Substitutions in a nanobody designed against PilZ

The target was the pilus assembly protein PilZ from Gammaproteobacteria.

Target sequence: MVDNDRRVHSRTALSAKVKVVHEQFGEFVFSTRDISDGGVFIVLNDEPFAPQLGDKVTVQVQGLPVPAPTLDMVVVRQTNDGFGLQFDQNDE

Starting nanobody, numbered sequentially along the chain: QVQLQESGGGLVQAGGSLRLSCAASGSSISNYDLGWYRQAPGKLRELVAAILTDGTTYYADSVKGRFTISRDNAKNTVYLQMNSLKAEDTAVYYCNAWIITKRSLGFYWGQGTQVTVSS

Computed backbone of the complex, before any changes:
Amino acid sequence: MVDNDRRVHSRTALSAKVKVVHEQFGEFVFSTRDISDGGVFIVLNDEPFAPQLGDKVTVQVQGLPVPAPTLDMVVVRQTNDGFGLQFDQNDE
Amino acid sequence: QVQLQESGGGLVQAGGSLRLSCAASGSSISNYDLGWYRQAPGKLRELVAAILTDGTTYYADSVKGRFTISRDNAKNTVYLQMNSLKAEDTAVYYCNAWIITKRSLGFYWGQGTQVTVSS
């Protein structure tokens, strides 16, 4: 088996994309690194998206056969690579 | 939380057929929507077919009438029957399971199985 790292873009393309709407910055479509357990990590490249921790966003998974529900989420983590988002309500 | 493993890929002549299987483990697929995606070299992943928990199916225009998705919840498996294969169908095919509700967000991929259609 040839493990070819030259296919990094193909592997990144396997991640889900999400539409994120922020009151101030507007609407963006991001690639994700992690989607599970009530959270998603969006990958930031050159997008002009600079929210603060605690900012509210809406998130909609893209690429499904029907529009996914729009989810209310909050920015909870920032790294050099992007932002972690979690559901706005932790008991609902 | 769910692990997915595809099988059934291979080399096939144009006009031929293959059946892909995706066995799930770790959780029952009964609560998940399921799909098959494919990715050719240098191209982005595209949805091929999906089957929802209520049995509703969806197909990309390029495969309608040729491919059939099905699920067997008792065997924890999803299938893609591919008929009348064309060279353009050559790709790695990935099984995908997702659950998206206001309380749950899960999105899981298998490792892929290669389908190669020769002319």
């Amino acid at each position: 088996m040839v493990d070819n790292d030259r296919r990094v873009h193909s592997r990144t393309a396997l991640s889900a994309k999400v539409k994120v709407v922020h009151e101030q910055f507007g609407e963006f479509v991001f690639s994700t690194r992690d989607i599970s357990d009530g959270g998603v990590f969006i990958v930031l490249n050159d997008e002009p998206f600079a929210p603060q921790l605690g900012d509210k966003v809406t998130v909609q998974v893209q690429g499904l056969p029907v529009p996914a529900p729009t989810l209310d989420m909050v920015v909870v983590r920032q790294t050099n690579d992007g932002f972690g988002l979690q559901f706005d309500q932790n008991d609902e | 939380q769910v692990q997915l493993q595809e099988s059934g890929g291979g080399l096939v002549q144009a006009g031929g057929s293959l059946r892909l299987s995706c066995a799930a483990s770790g959780s029952s697929i009964s609560n998940y929507d399921l799909g098959w995606y494919r990715q050719a070299p240098g191209k982005l992943r595209e949805l091929v077919a999906a089957i929802l928990t209520d049995g509703t199916t969806y197909y990309a225009d390029s495969v309608k009438g040729r491919f059939t998705i099905s699920r067997d919840n008792a065997k924890n498996t999803v299938y893609l029957q591919m008929n009348s294969l064309k060279a353009e169908d050559t790709a790695v095919y990935y099984c995908n399971a997702w659950i998206i509700t206001k309380r749950s967000l899960g999105f899981y991929w298998g490792q892929g199985t290669q389908v190669t259609v020769s002319s």

Every structure and outcome here is a computed prediction, and none rests on a binding measurement.

The first variant changed the nanobody from T to R at position 56, I to N at position 99 and S to Y at position 104, and the modelled interface improved. R56, in CDR2, came within slight reach of target V66. In CDR3, N99 had no lasting target contact, and Y104 only grazed target F87, as the serine had. Elsewhere, binder L52 settled against target V66 and binder K102 gained a hydrogen bond to the backbone of target T70, while binder F107 left target L64. No single substitution could be credited, and all three were carried forward as the baseline.

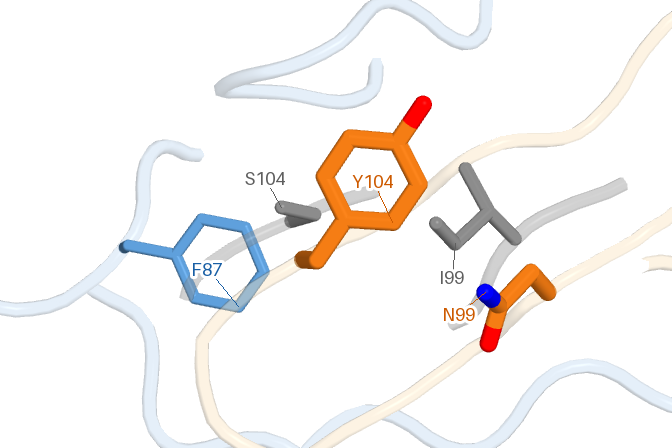
S to Y at position 104 and I to N at position 99 with target F87, showing old side chains in gray, new ones in orange and target residues in blue. Each close-up shows one of several predicted models, with close polar atoms joined by dashes; a bond that most other predictions lack is treated as absent in the text.

Y to H at position 58, with I to F at position 100, underperformed in silico. In CDR2, Y58 had covered target P65 and V66, but the smaller, more polar histidine kept only P65. In CDR3, F100 added target L64 and A68 to the isoleucine's partners, V61, P69 and L71. However, binder K102 and W109 lost their hydrogen bonds to the target backbone, so the wider reach may have come at the expense of fit. The baseline stayed as it was.

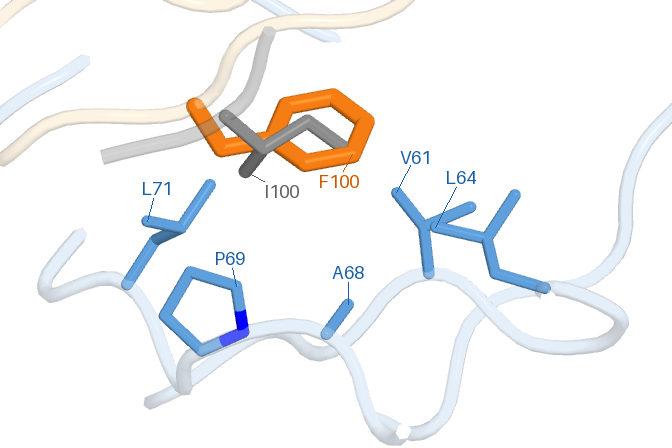
I to F at position 100, with target V61, L64, A68, P69 and L71.

The next variant combined Y to E at position 58, T to A at position 101 and L to M at position 105, and was predicted to diminish binding. E58 lost target V66 and put a charge beside nonpolar P65. A101, like the threonine, made only glancing contacts. M105 kept target I35 and F87 and made a backbone hydrogen bond with D37, but exchanged L71 for M73. Binder K102 also lost its bond to target T70. The cost could not be assigned to one substitution, and none was kept.

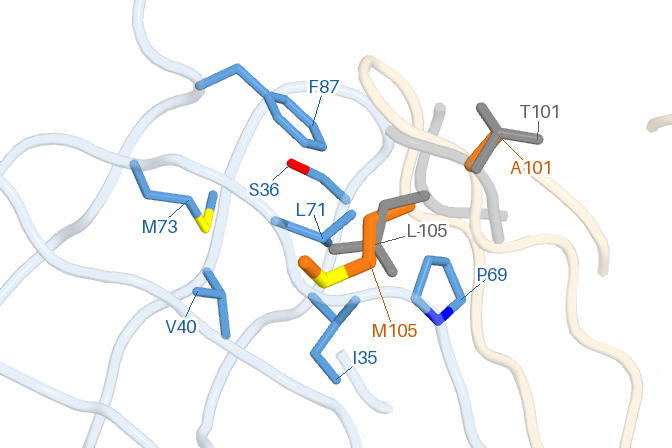
L to M at position 105 and T to A at position 101, with target I35, S36, V40, P69, L71, M73 and F87.

Reverting Y to S at position 104 was predicted to be harmless, leaving the result about the same. The tyrosine had only brushed target F87, and the serine brushed D37 and F87. This suggested that the first variant's gain owed little to the aromatic ring. The baseline retained Y104.

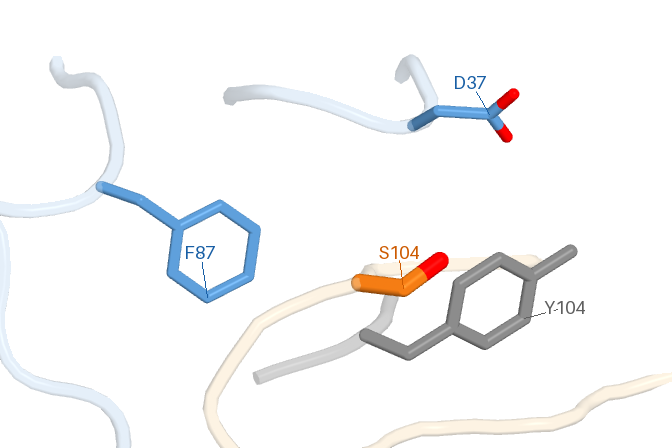
Y to S at position 104, with target D37 and F87.

With L to F at position 52 and Y to I at position 58, the modelled interface deteriorated. F52 extended the leucine's contact with target V66 to include P65, but I58 only skimmed those two residues, which the tyrosine had covered well. A flat ring lies readily against proline, and a short branched side chain may have been a poor replacement, although F52 could also have contributed. Both were dropped.

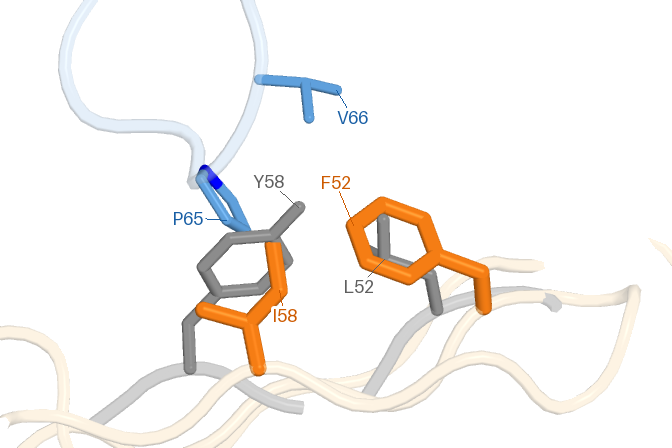
L to F at position 52 and Y to I at position 58, with target P65 and V66.

On its own, L to Y at position 105 was predicted to be harmful. The leucine, in CDR3, had nestled among target I35, L71 and F87. The tyrosine kept L71 and F87 and reached V40 and V61, but gave up I35. A long, rigid ring ending in a polar hydroxyl probably suited this hydrophobic pocket less well, so L105 remained.

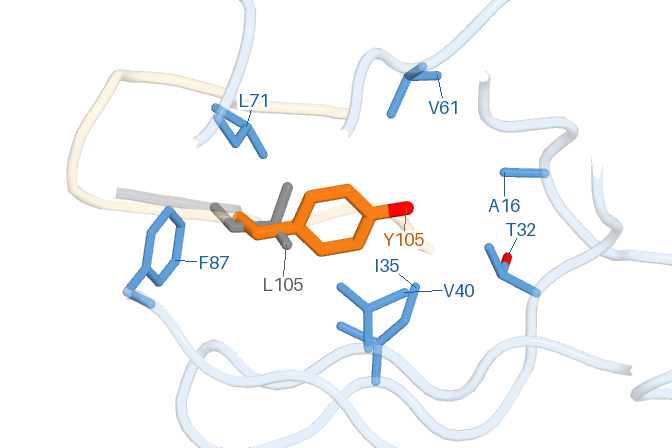
L to Y at position 105, with target A16, T32, I35, V40, V61, L71 and F87.

Y to I at position 58, K to L at position 102 and L to G at position 105 were together predicted to be severely damaging. The nanobody could no longer be placed reliably, so its new contacts were unknown. In the baseline, these positions had covered target P65 and V66, bonded to the T70 backbone and filled the pocket beside I35. Glycine would leave that pocket empty and loosen the loop, a plausible cause among several. The variant was discarded.

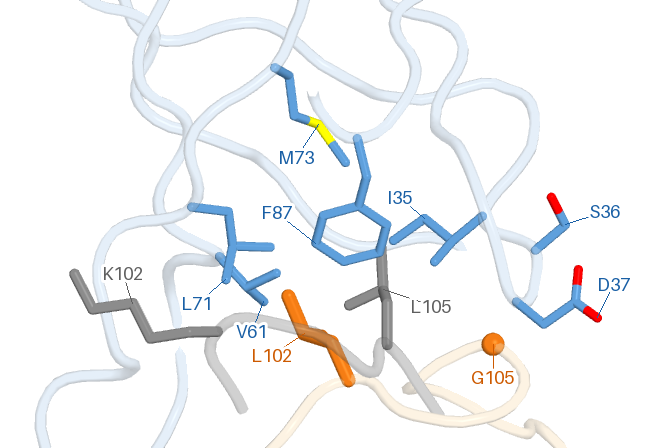
L to G at position 105 and K to L at position 102, laid onto the baseline's pose, with target I35, S36, D37, V61, L71, M73 and F87.

A variant with A to F at position 50, I to F at position 100 and R to Y at position 103 underperformed badly in silico. It yielded no dependable binding arrangement. Binder A50, in CDR2, had sat directly against target P65, where a phenyl ring might not fit. I100 had rested on target V61, P69 and L71, while R103 had hardly reached F87. Crowding was a possible explanation, and none of the three rings was adopted.

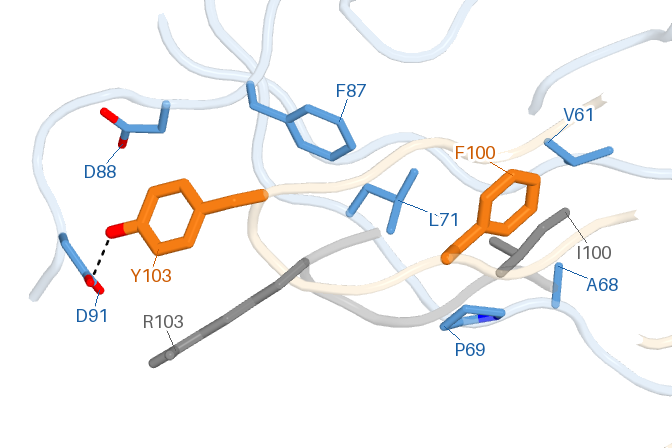
I to F at position 100 and R to Y at position 103, with target V61, A68, P69, L71, F87, D88 and D91.

A to V at position 50, paired with L to I at position 105, was predicted to diminish binding. V50 still met target P65, and I105 kept the leucine's hydrophobic partners while making a backbone hydrogen bond with target D37. The losses lay elsewhere: binder L47 and W98 came away from target P65, and framework Y37 lost its hydrogen bond to the target G63 backbone. Extra bulk at position 50 may have pushed this target loop away. The baseline was unchanged.

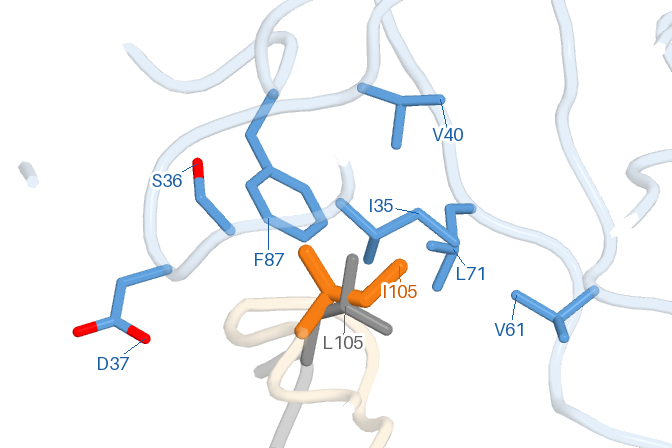
L to I at position 105, with target I35, S36, D37, V40, V61, L71 and F87.

Y to F at position 58 and F to Y at position 107 were jointly predicted to be advantageous. One removed a hydroxyl and the other added one. F58 still covered target P65 and V66, and Y107, in CDR3, lay against target A16, I35 and V61 as the phenylalanine had. The unchanged contacts did not explain the gain or show which substitution produced it. Both entered the baseline.

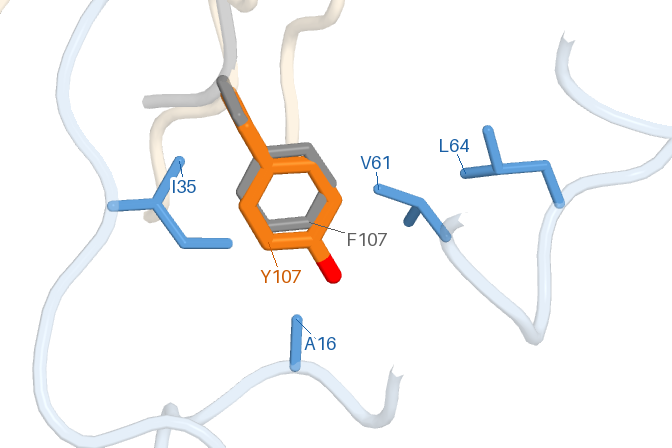
F to Y at position 107, with target A16, I35, V61 and L64.

N to L at position 96, at the base of CDR3, was predicted to boost binding. Both side chains made only marginal contact with target L64, so the gain did not come from a new partner. Replacing a polar amide with a hydrocarbon of similar length may have made a better environment for that target leucine. L96 was carried forward.

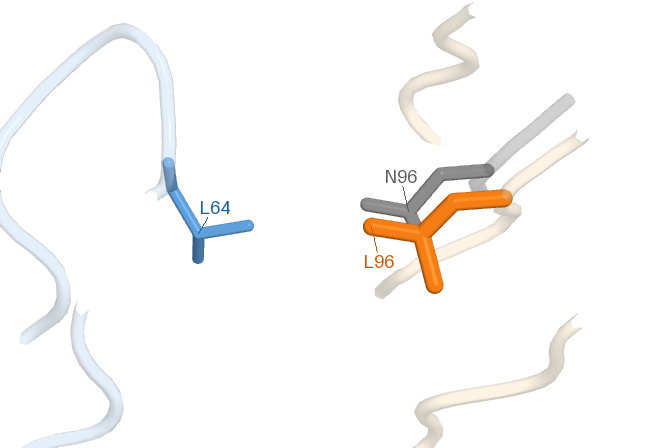
N to L at position 96, with target L64.

When W to D at position 98 was tried, the modelled interface deteriorated sharply. The tryptophan, in CDR3, had spread its broad ring across target L64 and P65, and with aspartate no trustworthy complex emerged. A small charged group could not supply that nonpolar surface and would be costly to bury, which probably explained the collapse. W98 stayed.

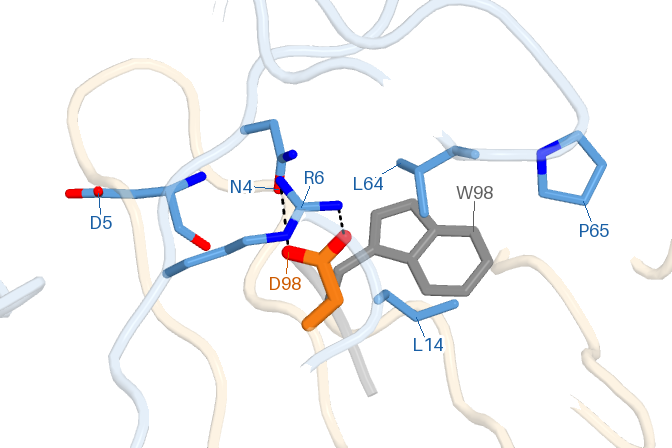
W to D at position 98, with target N4, D5, R6, L14, L64 and P65.

L to V at position 96 underperformed the baseline in silico. The leucine had just reached target L64, whereas the shorter valine made no persistent contact with the target. Taken with the asparagine result, this suggested that the position needed length as well as nonpolar character. The leucine was retained.

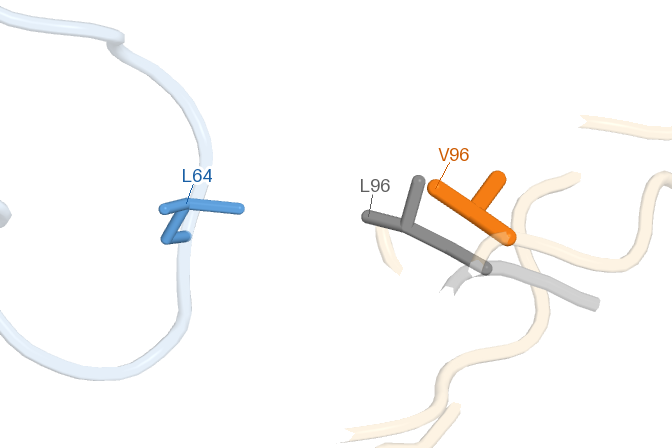
L to V at position 96, with target L64.

Y to L at position 104 was predicted to be very harmful. In the current baseline, the tyrosine had leaned on target D37. The leucine instead sat among target V40, L71, M73 and F87, and the nanobody shifted. Binder R103 moved onto target L71 and F87, framework R45 and Y94 stopped pressing against target L14, and binder L52 left target V66. Since serine had been tolerated, losing the ring seemed an unlikely cause. More probably, leucine competed for the pocket used by binder L105 and pulled the loop out of register. It was rejected.

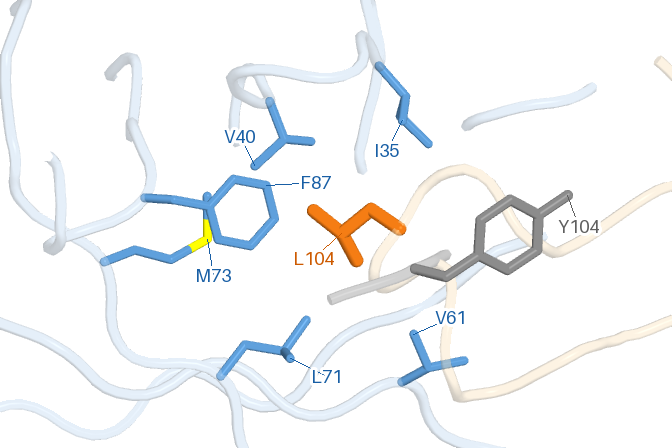
Y to L at position 104, with the baseline laid onto the variant's pose, beside target I35, V40, V61, L71, M73 and F87.

Combining K to L at position 102 with Y to M at position 107 was predicted to be damaging. L102 traded the lysine's hydrogen bond to the target T70 backbone for faint contacts nearby. M107 kept target A16, I35 and V61, though with a flexible chain in place of a ring. Binder L105 also lost its contact and backbone hydrogen bond with target D37. Either substitution might have unsettled CDR3, and neither was kept.

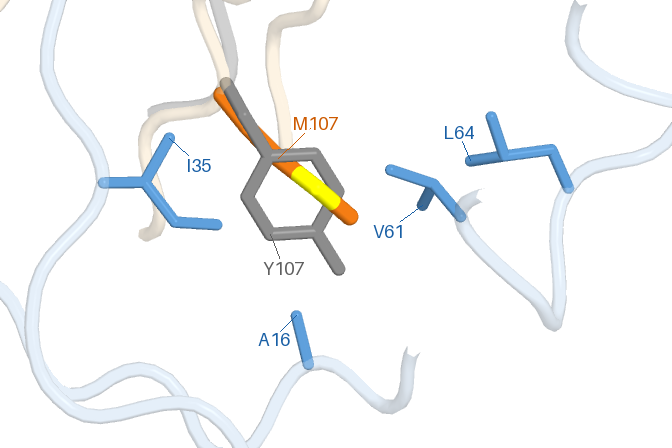
Y to M at position 107, with target A16, I35, V61 and L64.

The modelled interface deteriorated with the pair of W to F at position 98 and R to Y at position 103. F98 still met target L64 and P65, but with a smaller ring. Y103 formed a hydrogen bond to target D91, where the arginine had only grazed D37 and F87. The new bond did not make up for whatever was lost, perhaps ring area or a positive charge near acidic target residues. The baseline stood.

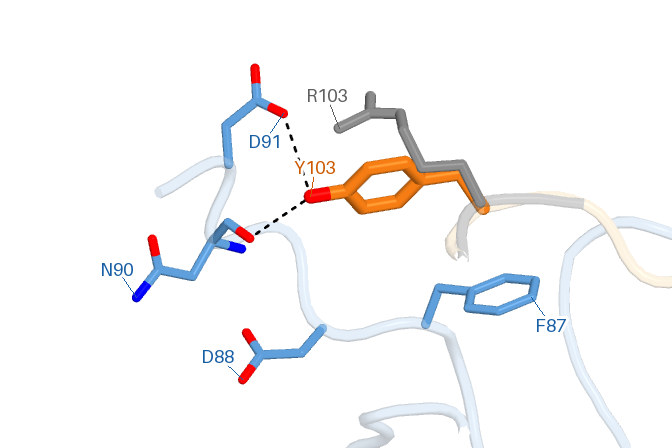
R to Y at position 103, with target F87, D88, N90 and D91.

R to H at position 103, Y to H at position 107 and Y to F at position 108 together underperformed in silico. H103 stayed peripheral, just reaching target F87, and position 108 had no stable target contact with either ring. H107 kept target A16 and I35 but lost V61, and binder L105 sat less closely against target D37. The smaller, more polar ring at 107 was a plausible cause, though it was not isolated. None was carried forward.

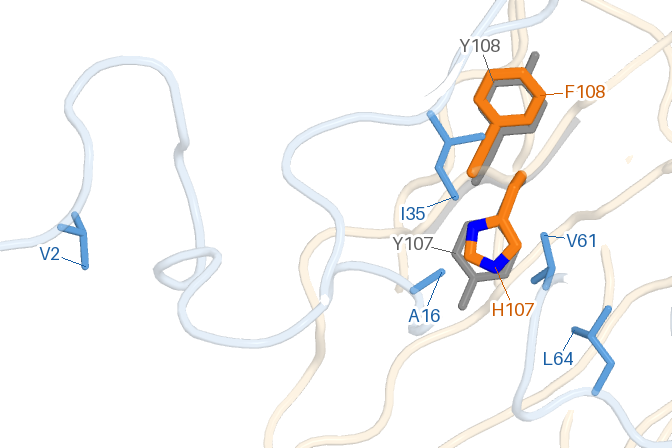
Y to H at position 107 and Y to F at position 108, with target V2, A16, I35, V61 and L64.

F to Y at position 58, I to P at position 100 and L to V at position 105 were predicted to diminish binding greatly. The complex became too uncertain for its contacts to be read. Tyrosine at 58 had served in earlier baselines, so the CDR3 substitutions were the likelier culprits. Proline could have distorted the loop where I100 met target V61, P69 and L71, and valine may have been too short for the leucine's pocket. The variant was set aside.

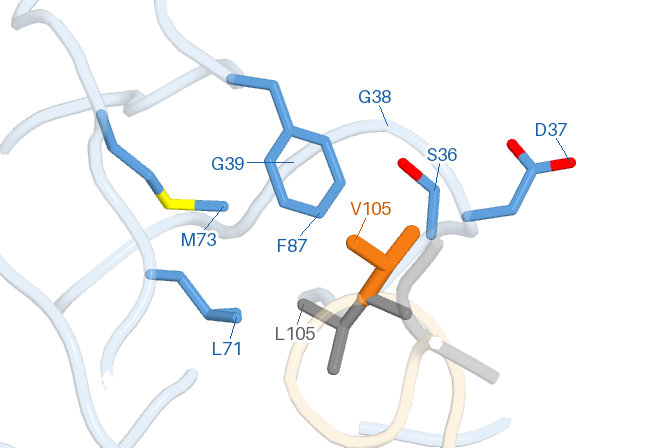
L to V at position 105, laid onto the baseline's pose, with target S36, D37, G38, G39, L71, M73 and F87.

A variant carrying F to G at position 58, R to H at position 103 and L to S at position 105 fell far below the baseline in silico. No credible placement on the target was found. Glycine removed the ring covering target P65 and V66, and serine put a small polar group in place of the leucine among target I35, L71 and F87. Weakening two separate hydrophobic anchors probably mattered more than the peripheral histidine. The baseline was kept.

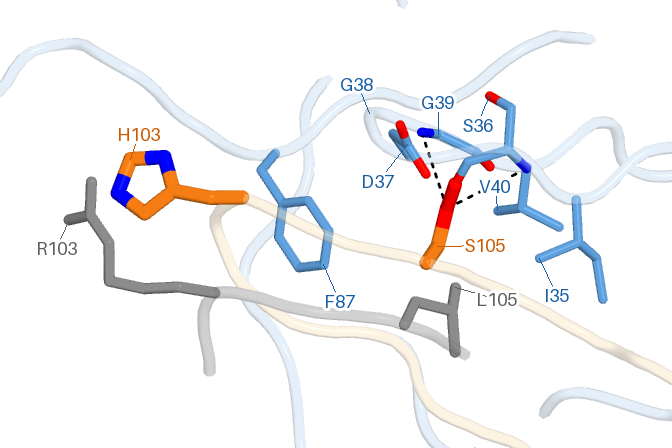
L to S at position 105 and R to H at position 103, with target I35, S36, D37, G38, G39, V40 and F87.

The best design overall carried T to R at position 56, Y to F at position 58, N to L at position 96, I to N at position 99, S to Y at position 104 and F to Y at position 107. It far outperformed the starting nanobody in silico, and its interface was modelled with confidence.

Final sequence: QVQLQESGGGLVQAGGSLRLSCAASGSSISNYDLGWYRQAPGKLRELVAAILTDGRTFYADSVKGRFTISRDNAKNTVYLQMNSLKAEDTAVYYCLAWNITKRYLGYYWGQGTQVTVSS

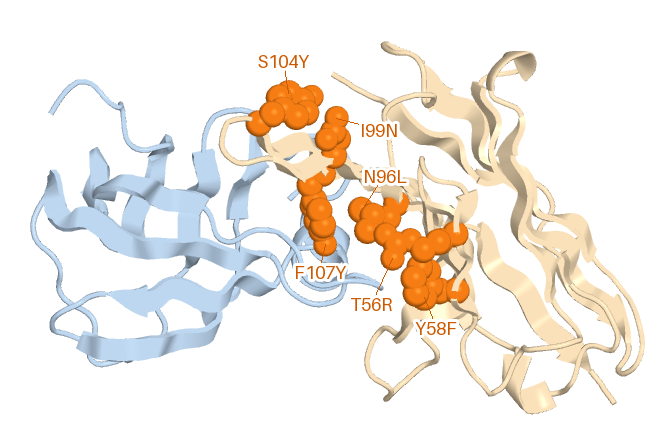
The whole final complex, with the target in pale blue, the binder in pale orange and side chains that differ from the start as orange spheres.

The predictions favored well-fitted nonpolar side chains on two parts of PilZ. Around target L64, P65 and V66, they favored a broad tryptophan at binder position 98, an aromatic ring at 58 and a leucine at 96, with small A50 and with L47 and L52 alongside. On the surface formed by target A16, I35, V61, P69, L71 and F87, they favored isoleucine at binder position 100, leucine at 105 and tyrosine or phenylalanine at 107. The preferences at 96, 98 and 105 were supported by single substitutions, while the others came from combinations or unchanged contacts and were less certain.

The favored design also held the target backbone through hydrogen bonds, from binder Y37 to target G63, R45 to L14 and S15, K102 to T70, L105 to D37 and W109 to L14, with binder R45, Y94 and W109 gathered around target L14. The predictions argued against charge at binder position 98, tyrosine at 105 and leucine at 104, where serine or tyrosine sufficed. More tentatively, they disfavored added bulk at 50 and 100, losing the ring at 58 and shrinking the side chain at 105. Reaching more target residues was no advantage in these models when it disturbed the contacts already in place.